Engineer: A glutamate sits between a leucine and a phenylalanine on a strand near the N terminus of our target, the plasmid maintenance system killer protein from Halothermothrix orenii.

The target sequence: MILEFKSKKLLKLYTKHKKAQKKFGVKTARILVRRLNELQAFENLAQVPHKPPYRRHKLSGKYKGFFAVDVIGGYRIVFKPIIDSDRDIEEIPLHEINKIEIWEVTDYHD

The starting minibinder: MSLIDEVAKEIEEHFKTNPKILKRIIRYVKSQKGLSEKEKVKKLLDYIKMIALATKLALEEGERRLEKAAQ

Backbone model:
Amino acid sequence: MILEFKSKKLLKLYTKHKKAQKKFGVKTARILVRRLNELQAFENLAQVPHKPPYRRHKLSGKYKGFFAVDVIGGYRIVFKPIIDSDRDIEEIPLHEINKIEIWEVTDYHD
Amino acid sequence: MSLIDEVAKEIEEHFKTNPKILKRIIRYVKSQKGLSEKEKVKKLLDYIKMIALATKLALEEGERRLEKAAQ
């Protein structure tokens, strides 16, 4: 899939590995880079497994219309589909989603 | 399975995936409307940095496995 990033600051966190290491630790930063590379390799969101190690799933509440995939140690990549139409994100088949916008990488507890 | 076979398999799979990603990214960036040529090059280089980092980390993991096997 094509990855876009919500901000230049977020993009620099992944293109400048030392920043990611300082924020997440060495192991998590390594797995994060691997997970992003794997997301680029998948042709569409339907190909991203619902099972471990990805555990791709929809989010709810304030993140309605967003998805997450796991990294390691409770960290996840939070992203939303990029759509060229006015269609409701909730109604779009996953196999039609081939562009995503990365919003954050966060340690989630709820 | 030998150590060389394990490492070679991991390297082969990594490079097989990267050419597919690179072709898709170049096509996407070239097609972007409203970007200057400099902005397109900058965007392409950012994607290349992400791929290069993934390659570097795959090589480092192979070296780590080599060191572990020598212990």
């Amino acid at each position: 899939m094509i990855l876009e990033f919500k901000s230049k600051k977020l993009l620099k966190l992944y293109t400048k590995h030392k920043k990611a290491q300082k924020k997440f630790g060495v192991k998590t930063a390594r797995i994060l880079v691997r997970r992003l590379n794997e997301l680029q390799a998948f042709e569409n969101l339907a190909q991203v497994p619902h099972k471990p190690p990805y555990r791709r799933h929809k989010l709810s509440g304030k993140y309605k219309g967003f998805f997450a995939v796991d990294v390691i140690g409770g960290y996840r990549i939070v992203f939303k589909p990029i759509i060229d139409s006015d269609r409701d994100i909730e109604e779009i088949p996953l196999h039609e989603i081939n562009k995503i916008e990365i919003w954050e990488v966060t340690d989630y507890h709820d | 399975m030998s150590l060389i076979d394990e490492v070679a398999k991991e390297i082969e799979e990594h490079f097989k995936t990267n050419p597919k990603i690179l072709k898709r990214i170049i096509r996407y960036v070239k097609s972007q409307k409203g970007l200057s040529e400099k902005e397109k090059v900058k965007k392409l280089l950012d994607y290349i940095k992400m791929i290069a980092l993934a390659t570097k980390l795959a090589l480092e993991e192979g070296e780590r496995r080599l060191e572990k096997a020598a212990q």

How do the two meet?

Analyst: That glutamate is the target's E4, contacted by Y28 on the binder's first helix and K43 on its second. The second helix also lies against the target's helices, from L11 to N37. Every structure and binding effect here is a computed estimate, plausible but unmeasured.

Engineer: Each variant mutates the parent, meaning the best binder so far. What do Y28V and Y47N do?

Analyst: They are predicted to weaken binding. In the parent, Y28 rests on the target's I2, E4 and K99 and hydrogen-bonds to E4, while Y47 bonds to the target's L3 backbone. The variant has no reliable placement, perhaps because shorter side chains cannot reach that strand.

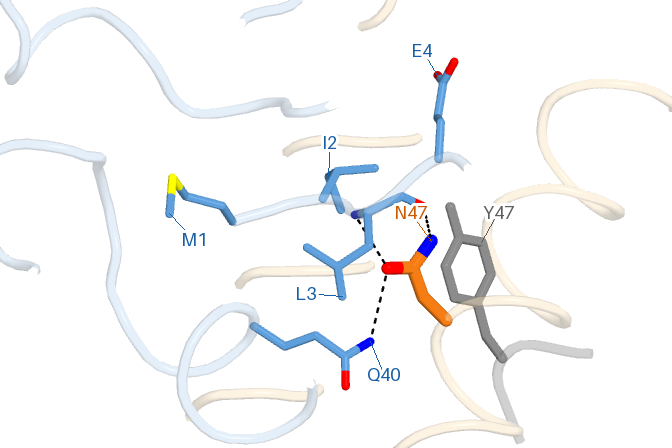
Y47N near target I2, L3 and E4, with the old side chain gray, the new one orange and target residues blue. These views use one predicted model apiece and draw its polar contacts as dashes; the description keeps to bonds found in a majority of the models.

Engineer: What about N18D, I21V and Y28R?

Analyst: Predicted binding is reduced. On the first helix, N18 grazes the target's N37, I21 lies against its Q40 and A41, and Y28 covers the strand. With the variant's pose uncertain, the loss cannot be traced to any one of them.

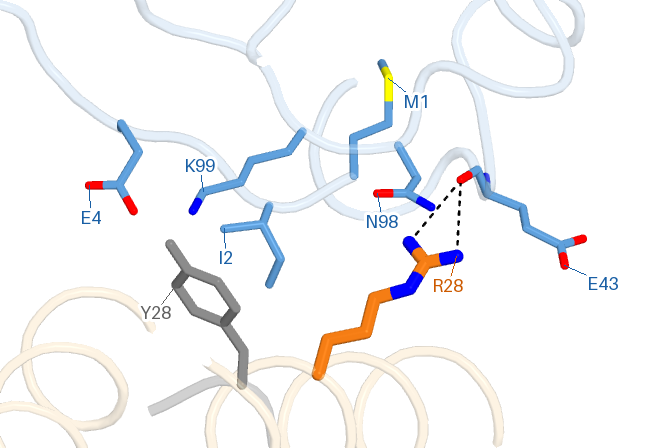
Y28R near target I2, E4 and K99.

Engineer: And R24F, D46E and L57M?

Analyst: This set is predicted to be damaging, and no dependable pose emerges. Phenylalanine cannot make the hydrogen bond from R24 to the target's Q40 backbone, which may matter. The other mutations alter second-helix residues that touch the target's L11 and its H17, R30 and V33.

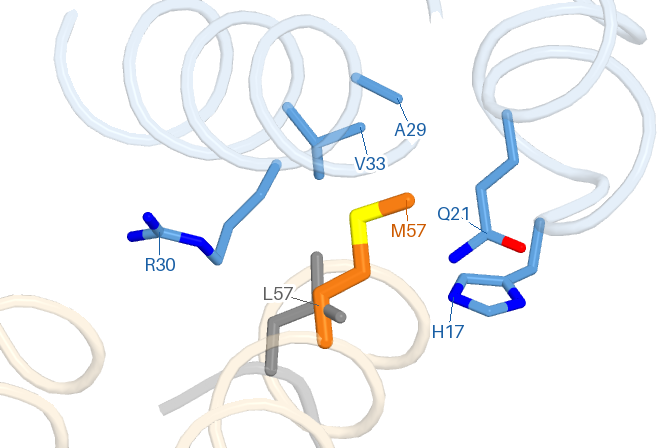
L57M near target H17, R30 and V33.

Engineer: How do R24I, K43H and Y47M fare?

Analyst: They are predicted to weaken binding. The parent's side chains make polar links to the target's Q40, E4 and L3, respectively. Isoleucine and methionine are nonpolar and histidine is mostly uncharged, which could explain why the model cannot settle on a complex.

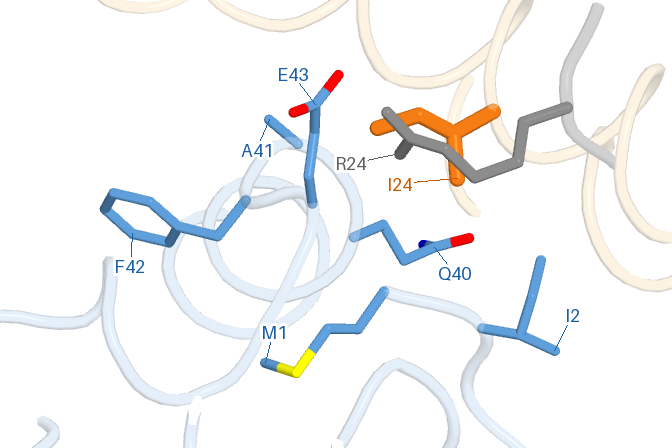
R24I near target I2, Q40 and E43.

Engineer: What happens with I21L and E61D?

Analyst: Predicted binding is essentially unchanged, so the parent stays. L21 still touches the target's Q40 but loses A41. On the second helix, D61 keeps the salt bridge to the target's R30 and adds one to R34. Elsewhere, binder M50 gains target Y14 and binder R24 loses target I2, so gains and losses may cancel.

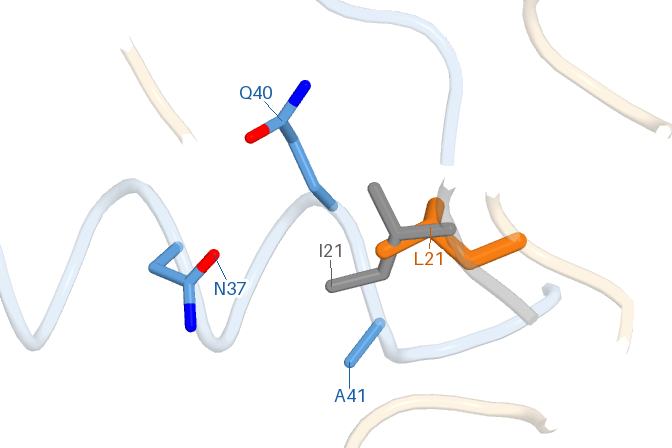
I21L near target N37, Q40 and A41.

Engineer: What of N18Q and A58F?

Analyst: Predicted binding is greatly improved, and this becomes the parent. Glutamine, one carbon longer than asparagine, turns a glancing contact with the target's N37 into a hydrogen bond. F58, on the second helix, has no stable target contact, and binder M50 gains target Y14. The new bond is an appealing explanation, but neither mutation is tested alone.

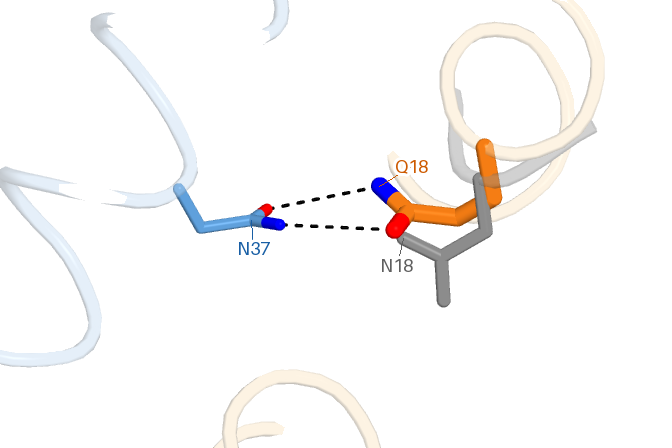
N18Q near target N37.

Engineer: On that parent, what do M50H and R64Q do?

Analyst: They are predicted to weaken binding severely, leaving no trustworthy pose. M50 lies against the target's F5, Y14 and T15, a largely nonpolar patch that probably suits flexible methionine better than a polar ring. Q64 removes a positive charge near the target's R30, but any benefit is hidden.

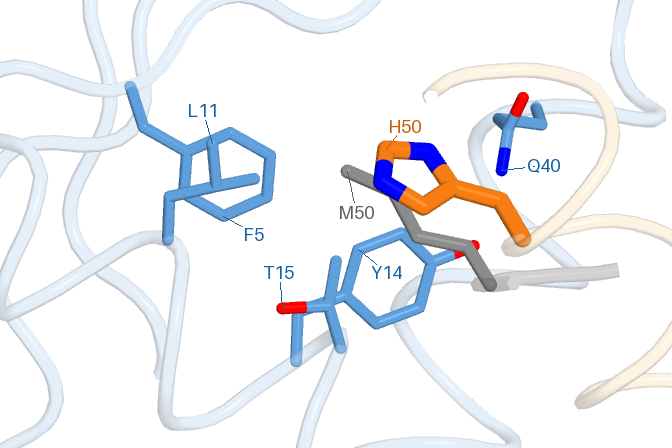
M50H near target F5, Y14 and T15.

Engineer: And I21V with R24L?

Analyst: That pair is predicted to be damaging. V21 keeps the contacts with the target's Q40 and A41, and L24 still touches its I2. The hydrogen bond to the Q40 backbone disappears, a plausible cause, although the smaller valine may contribute.

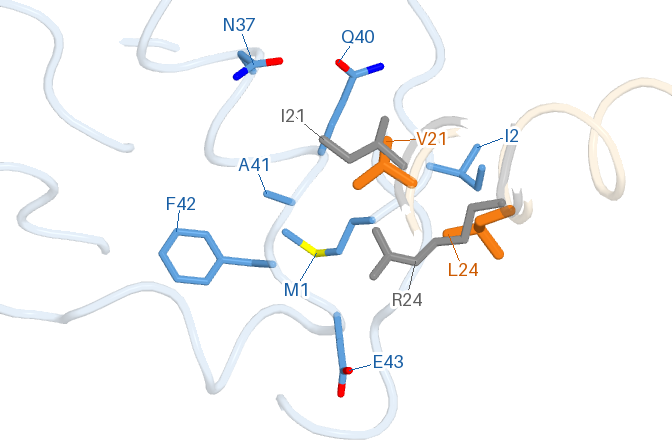
R24L and I21V near target I2, Q40 and A41.

Engineer: How about Q32R and M50I?

Analyst: Predicted binding is reduced. Position 32, in the binder's loop, only skims the target's E4 with either side chain. I50 keeps the target's F5 and Y14 but loses T15, suggesting that a shorter, branched side chain covers this patch less well.

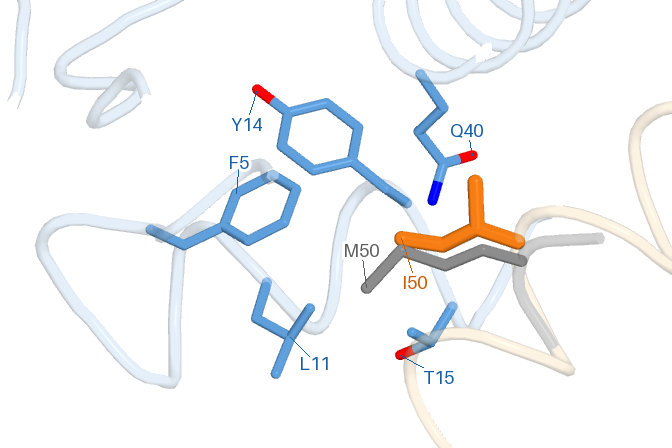
M50I near target F5, Y14 and T15.

Engineer: What comes of Y28I, L53Y and E61N?

Analyst: They are predicted to be very damaging, and the pose becomes unreliable. Isoleucine cannot make Y28's hydrogen bond to the target's E4, and tyrosine may be too bulky where L53, on the second helix, meets the target's H17 and V33. E61 has no persistent contact to lose in this parent.

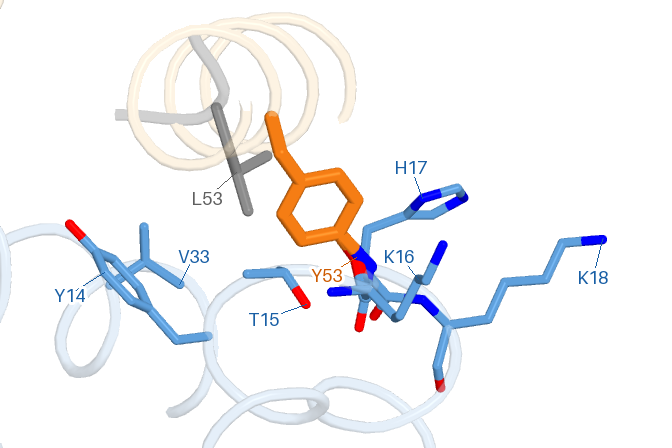
L53Y near target Y14, H17 and V33.

Engineer: And K20R, L53D and A54G?

Analyst: Predicted binding is sharply reduced. R20, on the first helix, gains a salt bridge to the target's E43 and a hydrogen bond to its A41 backbone. However, D53 only brushes the target's H17 and V33, and G54 gives up alanine's packing against N37. Losing that close fit, with glycine perhaps loosening the helix, seems to outweigh the new bonds.

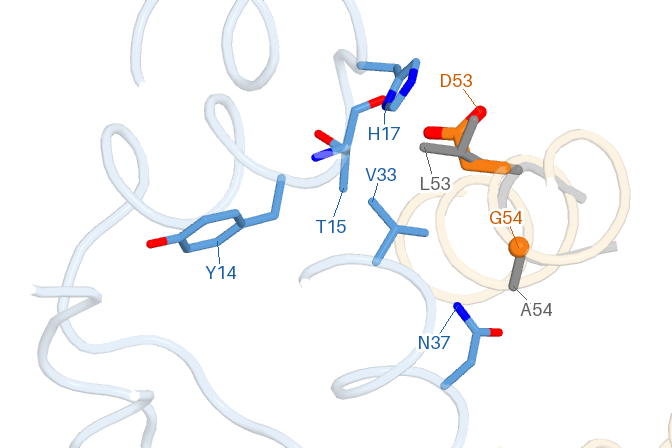
L53D and A54G near target H17, V33 and N37.

Engineer: What do Y28K and Y47H do?

Analyst: They are predicted to weaken binding greatly, with no credible pose. Lysine could in principle pair with the target's E4, but it lacks a ring to lay on I2 and K99. Histidine may be too short to reach the target's L3 backbone.

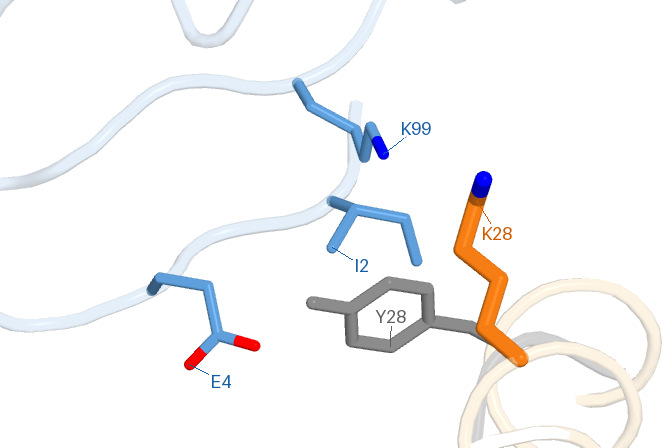
Y28K, laid onto the parent's pose, near target I2, E4 and K99.

Engineer: What about R24K and E61S?

Analyst: Predicted binding is reduced. K24 keeps the bond to the target's Q40 backbone and adds a salt bridge to E43, but loses the contact with I2. Position 61 has no steady contact either way. Arginine may be favored for combining packing with hydrogen bonding, since leucine and lysine each preserve only one of those contacts.

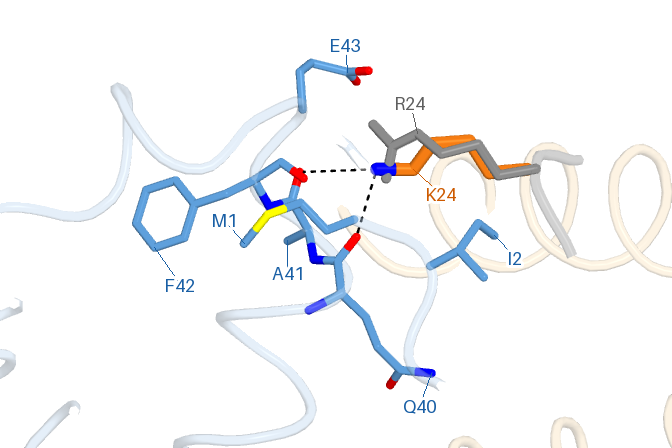
R24K near target I2, Q40 and E43.

Engineer: And L45K with K49D?

Analyst: The pair is predicted to strengthen binding greatly and is carried forward. Their own contacts do not explain it: on the second helix, position 45 stays clear of the target and position 49 just grazes its T15. Elsewhere, binder R24 gains bonds to the target's A41 backbone and E43, and binder E61 touches target R30, so the effect may be indirect.

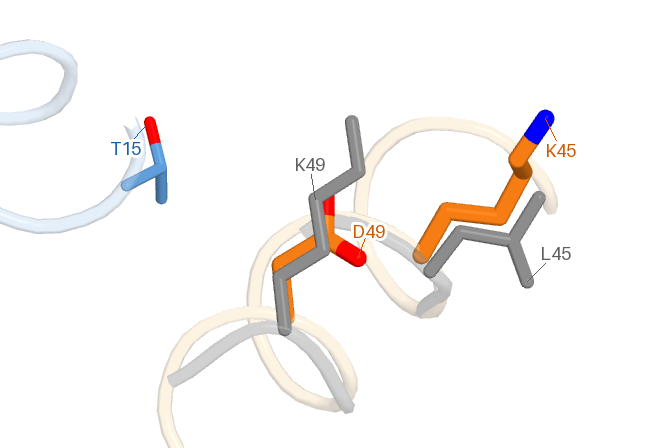
K49D and L45K with target T15.

Engineer: How do P19V, I25S and D46N fare on this parent?

Analyst: They are predicted to be advantageous, and the variant becomes the parent. V19 stays off the target, S25 grazes target I2 as isoleucine did, and N46 keeps aspartate's contact with target L11. Binder E61 loses target R30. These contacts offer no clear reason, though a neutral amide may sit more comfortably against leucine than a charge does.

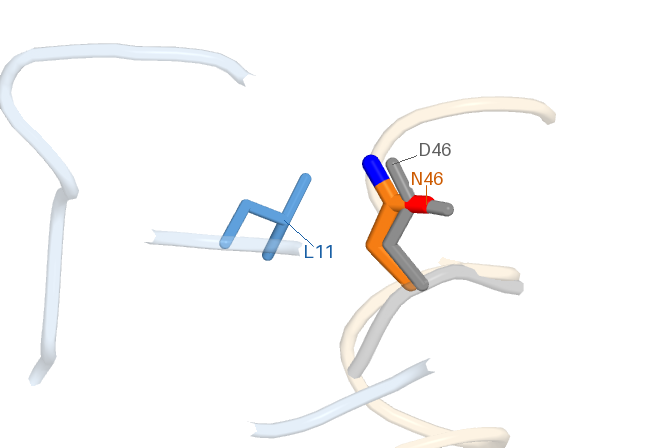
D46N near target L11.

Engineer: What happens with L57F and E61P?

Analyst: Predicted binding is reduced. F57 touches the same target residues as leucine, H17, R30 and V33, and P61 has no steady contact. Other contacts shift, with binder M50 losing target Y14 and binder T17 losing target A41. The larger ring may displace the second helix, or proline may distort it.

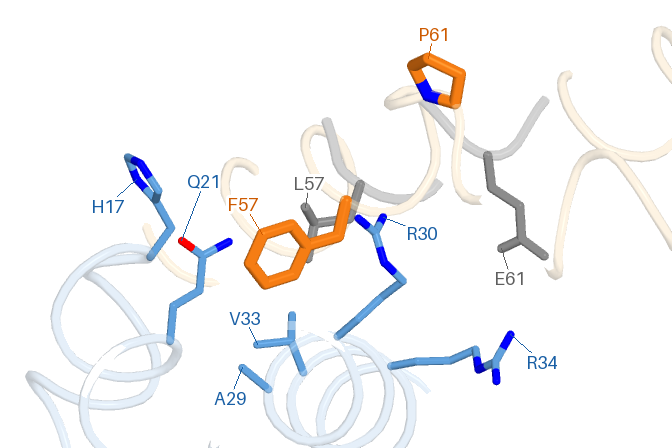
L57F and E61P near target H17, R30 and V33.

Engineer: And Y47N with A54K?

Analyst: They are predicted to weaken binding. K54 forms hydrogen bonds to the target's Y14, N37 and Q40, but N47 loses the bond to its L3 backbone, and binder L53 slips off target V33. The new bonds apparently do not compensate, perhaps because lysine crowds a spot that fits alanine.

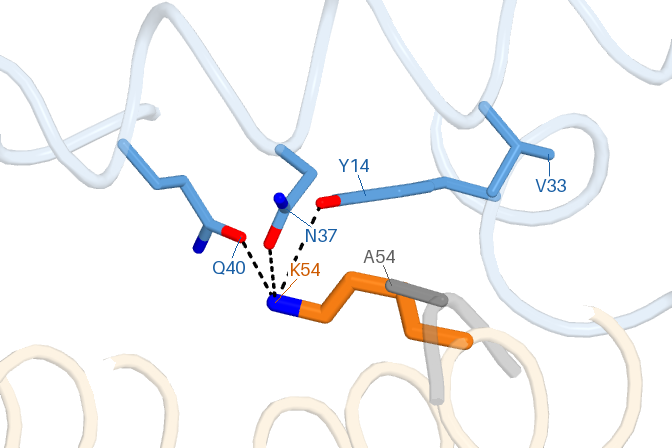
A54K near target Y14, N37 and Q40.

Engineer: What do K43A, Y47F and L53F do?

Analyst: The combination is predicted to be highly damaging. A43 loses the salt bridge to the target's E4. F47, lacking a hydroxyl, trades the bond to target L3 for contact with I2. F53 spreads onto the target's T15 and K16, while binder L57 loses target H17 and binder Y28 stops packing against E4. The weakened hold on the strand is a likely contributor.

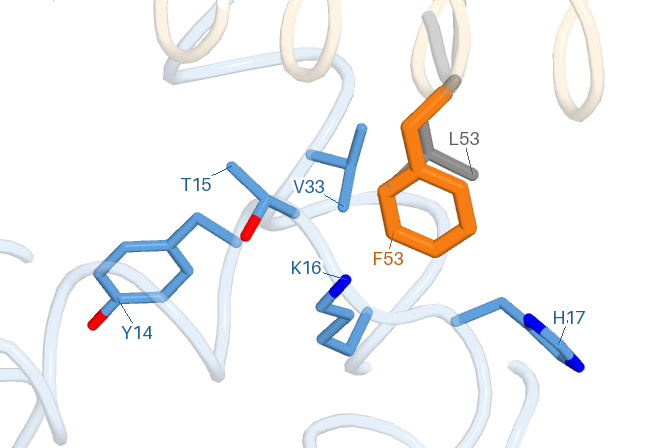
L53F near target Y14, H17 and V33.

Engineer: How about S25T and R64K?

Analyst: They are predicted to be tolerated, with no clear gain, so the parent stays. T25 skims the target's I2 just as serine does. K64 no longer holds a positive charge close to the target's R30, with no apparent benefit.

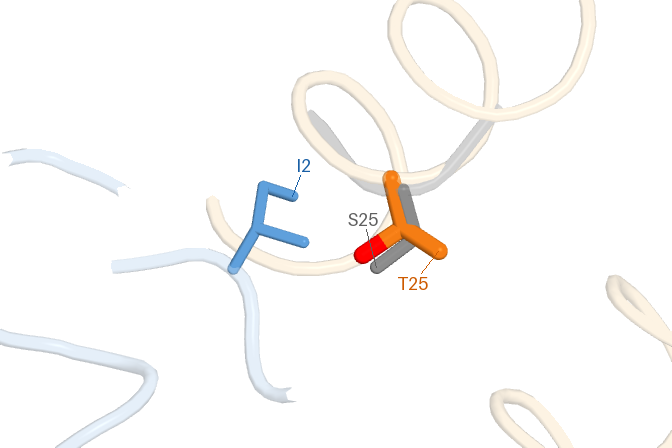
S25T near target I2.

Engineer: Which design is best overall?

Analyst: The one carrying N18Q, P19V, I25S, L45K, D46N, K49D and A58F. Its modelled interface is confident, and its predicted binding is much stronger than the starting design's.

Its sequence: MSLIDEVAKEIEEHFKTQVKILKRSIRYVKSQKGLSEKEKVKKLKNYIDMIALATKLFLEEGERRLEKAAQ

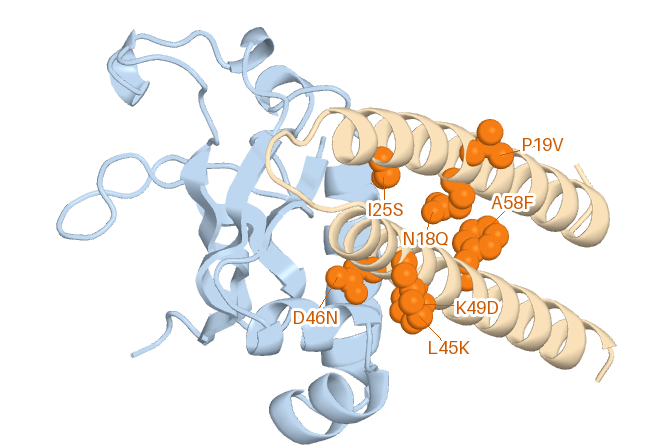
The whole final complex, with the target pale blue, the binder pale orange and side chains that differ from the start as orange spheres.

Engineer: So what does this target want from a binder?

Analyst: Mutations always come in groups here, so each preference is an inference. At the target's strand, the predictions favor tyrosines at binder positions 28 and 47, bonding to E4 and the L3 backbone, with lysine at 43 pairing with E4. Along the target's helices, they favor glutamine at 18 for N37, arginine at 24 for the Q40 backbone, and an aliphatic side chain at 21. They also favor a nonpolar strip on the binder's second helix: methionine at 50 for the target's F5 and Y14, leucines at 53 and 57 for H17 and V33, and alanine at 54 against N37. K45 and D49 belong to the favored design, for unclear reasons.

The predictions argue against replacing either tyrosine, putting rings or charges into that strip, and adding polar bonds at the expense of existing packing.